A surface of exposed hydrophobic side chains, bordered by charges, poses a chemical problem: a binder must displace water from the oily parts without stranding polar groups. Here that surface belongs to A-type ATP synthase subunit F from Candidatus Hadarchaeia, and its partner is a 65-residue minibinder. All structures and outcomes below are computed, and none has been confirmed by experiment.

Target sequence: MSYKIAVIGDPETVIGFSLAGVSHTHVYRDKNKALGQLEEFLNNREIGLILITHRVVESLGPEFHQVVGKKGLIPLVLKIPDKTGYSPEKDELSDLVRRSVGIEIPVKTEGE

Starting binder, the first reference: DSLYERLKKEAGGDPEKFRKLLVAAAEKKGPYVKTAAEELKKGYDPNDEERIIASEFLADFIENN

Predicted complex (target, then binder):
Amino acid sequence: MSYKIAVIGDPETVIGFSLAGVSHTHVYRDKNKALGQLEEFLNNREIGLILITHRVVESLGPEFHQVVGKKGLIPLVLKIPDKTGYSPEKDELSDLVRRSVGIEIPVKTEGE
Amino acid sequence: DSLYERLKKEAGGDPEKFRKLLVAAAEKKGPYVKTAAEELKKGYDPNDEERIIASEFLADFIENN
């Protein structure tokens, strides 16, 4: 059985994956609609991998974890950078911790 | 042999070589698929079942699209 890939993200990310052959897409515009679409992808037995940009995950807030926490191992949810390259380990947590404590901190693995 | 299995054989059980081969194959599908492969490459652990399975799905996608 061949599984499908889904993508949720900004328009450029979605267009890029759609051109590569991804058939299940959602352009993020509204938190409630995106959560609904994520649930539909999670319940679609044809989908094995869901790609979602870090910025969209942040926009969904704690409800993202509530929705994803209901799934089994498949479909897998992979967080990806968008066209800006944004990743929370790179932009937010490392820089914030470094500024807050005033010491050099090694690059951390992705946190909780 | 599927693309996933061919890349595994070429890597000879070396997880770093497998990751590089997967990224190279993904690059042929464009920068967005390459980015997805690079995210699977980051922090790859041979015992990380989710990343292993995601690599299988991505390799299958590359082969069939």

Each candidate is built on the reference, the best design so far, and compared with it.

## Asp60 to Glu

Asp60, in binder helix 4, hydrogen-bonds to target Ser2. For the Glu variant, binding probably persists unchanged, and the reference stays. Glu60 keeps the bond and rests against Ser2, while binder Phe61 loses target Ala20. Either acid seems adequate here.

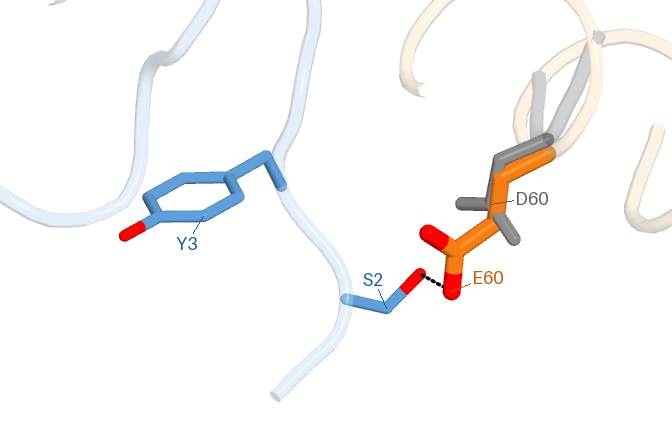
Asp60 to Glu, with the old side chain in gray, the new in orange, and target Ser2 and Tyr3 in blue. The close-ups each come from a single predicted structure, whose polar contacts are dashed; the text follows the consensus of the predictions, so the two can differ.

## Phe57 to Ile

Phe57, in binder helix 4, touches target Tyr3, Gly48, Leu49, Ile74 and Leu76. Swapping in Ile is predicted to make a stronger binder, which becomes the reference. Ile57 meets Tyr3, Ile5 and Gly48. It touches less, but its compact shape may let the helix sit better.

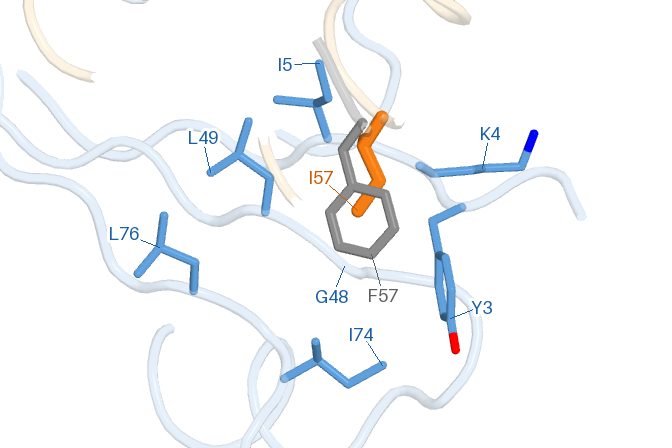
Phe57 to Ile, among target Tyr3, Ile5, Gly48 and Leu49.

## Gly43 to Gln

Gly43, in binder helix 3, has no lasting contact with the target. With Gln modeled there, the complex is about as stable, and the change is set aside. Gln43 reaches target Leu78 and hydrogen-bonds to the Lys79 backbone. Losses elsewhere, including binder Glu50's salt bridge to target Lys71, may cancel the benefit.

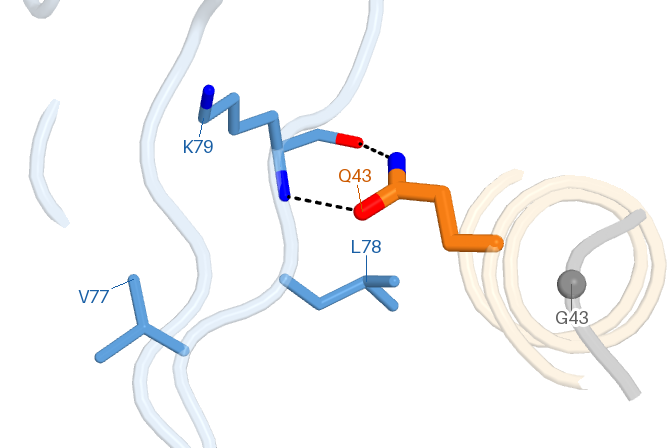
Gly43 to Gln, beside target Leu78 and Lys79.

## Ile57 to Leu

Binder Ile57 sits against target Tyr3, Ile5 and Gly48. Judged against the reference, Leu confers diminished predicted binding, so Ile stays. Leu57 keeps those partners and adds Lys4 and Leu49, so the contacts do not explain the decline. Branching nearer the backbone may give Ile the better fit.

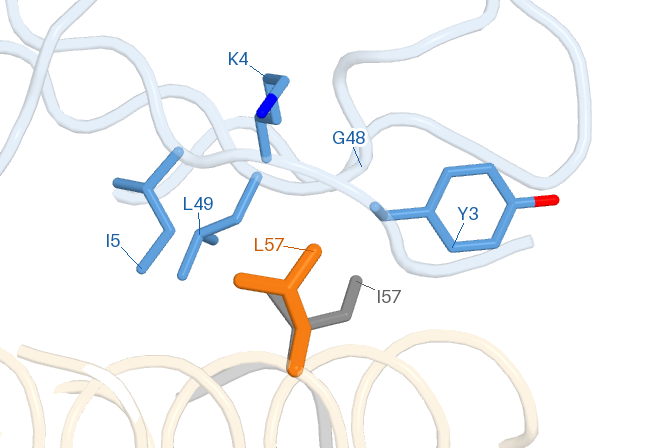
Ile57 to Leu, near target Tyr3, Lys4, Ile5 and Leu49.

## Glu50 to Met and Ala54 to Ile

In binder helix 4, Glu50 pairs with target Lys71 and touches Leu73 and Leu76, while Ala54 also meets Leu76. This candidate's affinity probably sinks far below the reference, and it is dropped. No reliable bound arrangement emerges. A bulkier residue 54 might crowd the interface, but neither change can be singled out.

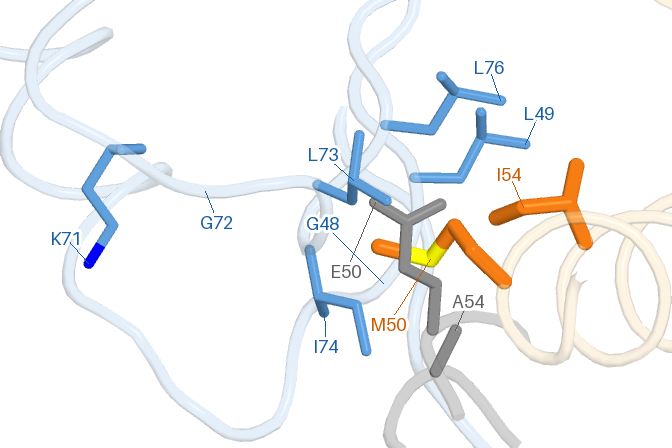
Glu50 to Met and Ala54 to Ile, with target Lys71, Leu73 and Leu76.

## Leu40 to Phe and Ile57 to Leu

Leu40, in binder helix 3, touches target Leu78, and Ile57 meets target Tyr3, Ile5 and Gly48. For this variant, binding probably deteriorates sharply, and the reference stands. Phe40 still reaches Leu78, but the binder shifts, Leu57 misses Ile5, and the salt bridge to target Lys71 breaks. Leu57 alone costs less, suggesting that the large ring adds strain.

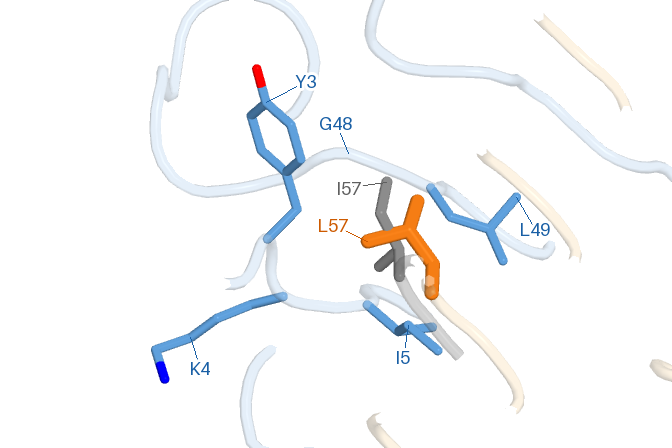
Ile57 to Leu, with target Tyr3, Ile5 and Gly48.

## Gly43 to Gln and Glu50 to Arg

Binder Gly43 lacks a steady partner, whereas Glu50 engages target Lys71, Leu73 and Leu76. Swapping in Gln and Arg is expected to strengthen binding, and both enter the reference.

Gln43 meets target Leu78 and bonds to the Lys79 backbone. Arg50 gives up the salt bridge but keeps both leucines, plausibly through its long hydrocarbon stem. Binder Ile53 replaces Ala54 against target Leu76, and Ile57 gains target Leu49. Since Gln43 alone is neutral, Arg50 or the pairing likely brings the gain, perhaps by resettling helix 4.

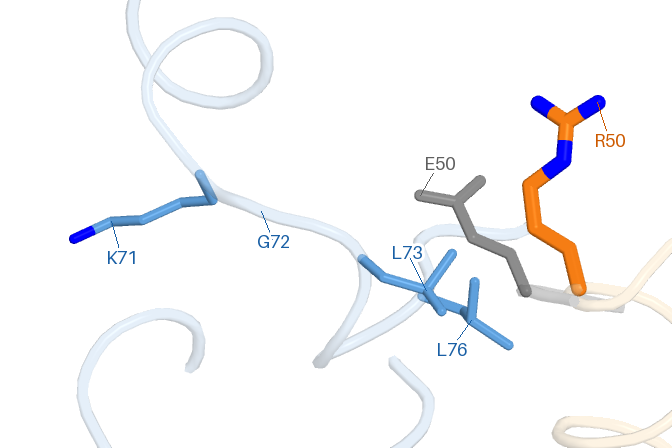
Glu50 to Arg, beside target Lys71, Leu73 and Leu76.

## Phe61 to Thr and Asn65 to Tyr

Phe61, in binder helix 4, covers target Ile5, Ala20, Gly21 and Val22, and the terminal Asn65 touches Gly21. With both changes modeled, the complex is greatly destabilized, so neither is kept. Tyr65 still meets Gly21, but Thr61 reaches only Ile5. The small, polar threonine probably leaves this hydrophobic patch uncovered, though Tyr65 may share the blame.

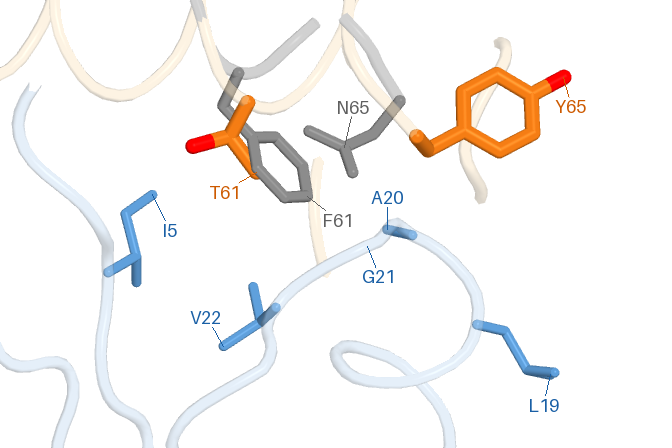
Phe61 to Thr and Asn65 to Tyr, near target Ile5, Ala20, Gly21 and Val22.

## Tyr32 to Ile

Tyr32, in binder helix 3, lies along a target helix at Glu12, Thr13, Gly16 and Phe17. Relative to the reference, Ile confers weaker predicted binding, and Tyr stays. Ile32 loses Glu12, and binder Val33 parts from Phe17. A flat ring probably suits the open surface over Gly16, which has no side chain.

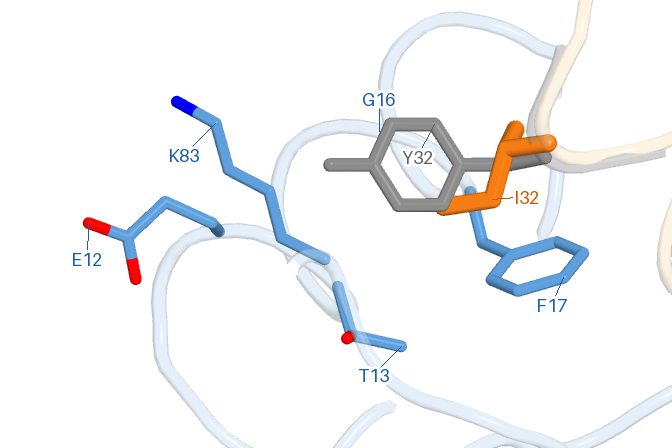
Tyr32 to Ile, against target Glu12, Thr13, Gly16 and Phe17.

## Leu40 to Ile and Gln43 to Glu

Both binder residues touch target Leu78, and Gln43 also bonds to the Lys79 backbone. This candidate's affinity probably rises above the reference, and both changes carry forward. Ile40 only grazes Leu78, while Glu43 keeps that contact without the hydrogen bond. These contacts do not explain the gain. Attraction between Glu43 and Lys79 is possible, but neither change is tested alone.

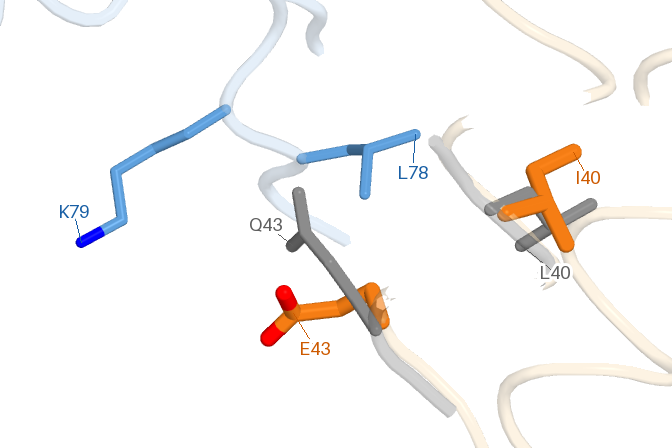
Leu40 to Ile and Gln43 to Glu, beside target Leu78 and Lys79.

## Lys29 to His

Lys29, in binder helix 2, just brushes target Ala20. For the His variant, binding probably deteriorates, so Lys remains. His29 makes the same faint contact, leaving the cause unclear. Histidine may support the binder's own helix less well.

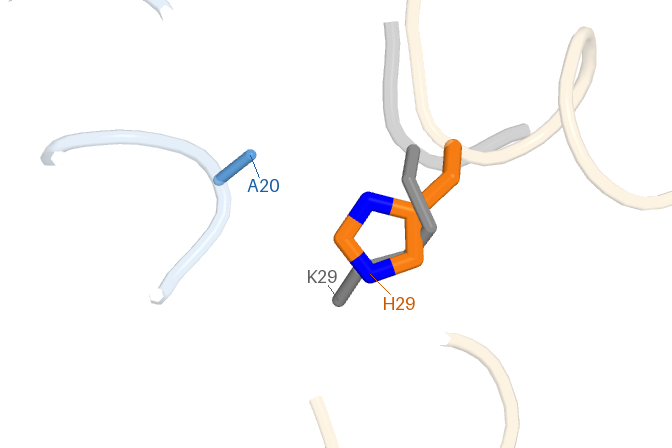
Lys29 to His, near target Ala20.

## Glu43 to Arg and Phe61 to Arg

Binder Glu43 rests on target Leu78, and Phe61 spans target Ile5 and Ala20 through Val22. Swapping in two arginines is predicted to leave a far weaker binder, which is discarded. Arg43 keeps Leu78, but Arg61 retains only Ile5. Putting a charge on a nonpolar patch is probably costly, and the charge reversal at 43 may contribute.

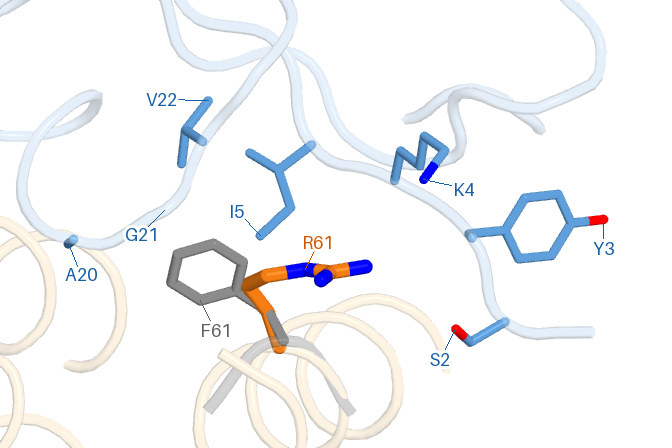
Phe61 to Arg, with target Ile5, Ala20, Gly21 and Val22.

## Lys29 to Tyr and Tyr32 to Ser

Binder Lys29 skims target Ala20, while Tyr32 covers target Glu12, Thr13, Gly16 and Phe17. When the pair is modeled, the complex is strongly destabilized, and the reference holds. The binder moves, with Tyr29 scarcely reaching target Lys83 and Ser32 only grazing Phe17. Losing the ring at 32 is a likely cause, as with Ile32, although Tyr29 may also matter.

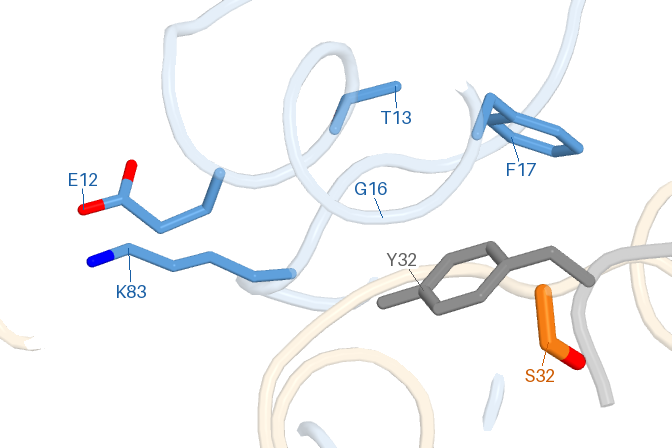
Tyr32 to Ser, with target Glu12, Thr13, Gly16 and Phe17.

## Ile53 to Arg

Ile53, in binder helix 4, nestles among target Leu73, Ile74 and Leu76. Against the reference, Arg confers diminished predicted binding and is not adopted. Arg53 keeps Ile74 and Leu76 but loses Leu73. Its flexible, charged side chain probably matches this oily cluster less well.

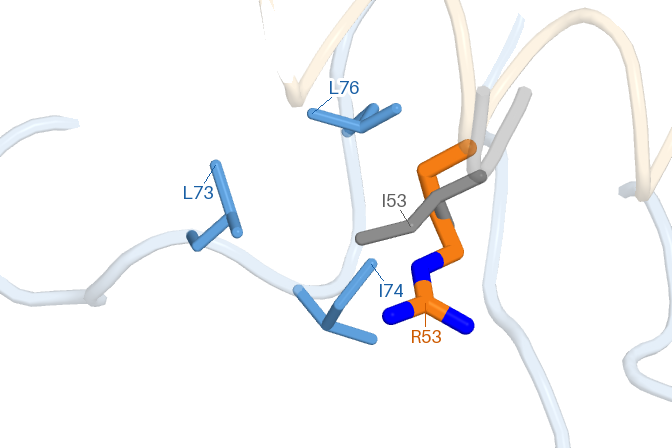
Ile53 to Arg, among target Leu73, Ile74 and Leu76.

## Ile57 to Arg and Phe61 to Leu

Binder Ile57 contacts target Tyr3, Ile5, Gly48 and Leu49, and Phe61 covers the adjoining patch from Ile5 across to Val22. This candidate's affinity probably falls far below the reference, which is retained. The binder cannot be placed with confidence, so there are no new contacts to read. Burying a charge at 57 is a plausible cause, though this pair alone cannot show it.

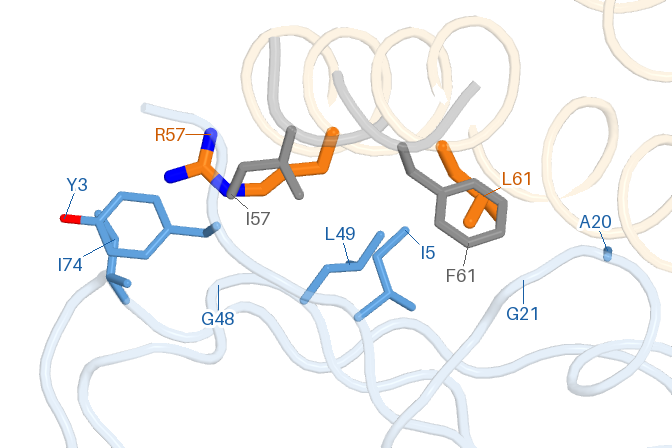
Ile57 to Arg and Phe61 to Leu, with target Tyr3, Ile5, Ala20 and Leu49.

## Phe61 to Leu and Asn65 to Ser

Binder Phe61 touches target Ile5, Ala20, Gly21 and Val22, and Asn65 meets Gly21. For this variant, binding probably remains about the same, and the reference stays. Leu61 keeps all but Ala20, whose backbone now hydrogen-bonds to Ser65. Leucine seems tolerable, at least alongside Ser65, which points toward Arg57 as the previous candidate's main problem.

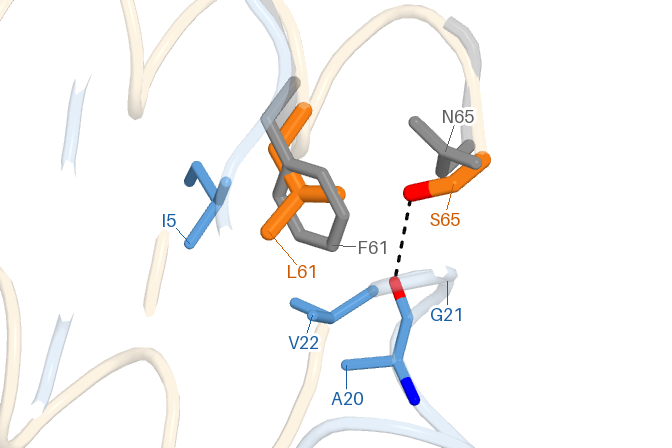
Phe61 to Leu and Asn65 to Ser, near target Ile5, Ala20, Gly21 and Val22.

## What the target wants

The best design combines Leu40 to Ile, Gly43 to Glu, Glu50 to Arg and Phe57 to Ile. It is predicted to bind far better than the start, through a confidently modeled interface.

Final sequence: DSLYERLKKEAGGDPEKFRKLLVAAAEKKGPYVKTAAEEIKKEYDPNDERRIIASEILADFIENN

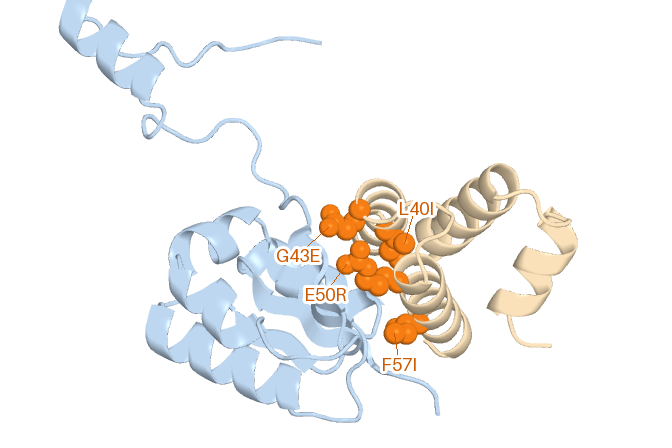
The final complex, with the target pale blue, the binder pale orange, and side chains that differ from the start as orange spheres.

On binder helix 4, the predictions favor a hydrophobic stripe: Ile53 against target Leu73, Ile74 and Leu76; Ile57, in preference to Phe or Leu, against target Tyr3 and Ile5; and a sizable nonpolar residue such as Phe61 over target Ala20 through Val22. Arg at 50 appears to suit the stripe's end.

On helix 3, they favor Tyr32 over target Gly16 and Phe17, and Ile40 together with Glu43 near target Leu78. They disfavor arginine at 53, 57 or 61, small polar residues at 32 or 61, His at 29, and possibly extra bulk at 40 or 54, though several of these warnings rest on paired changes.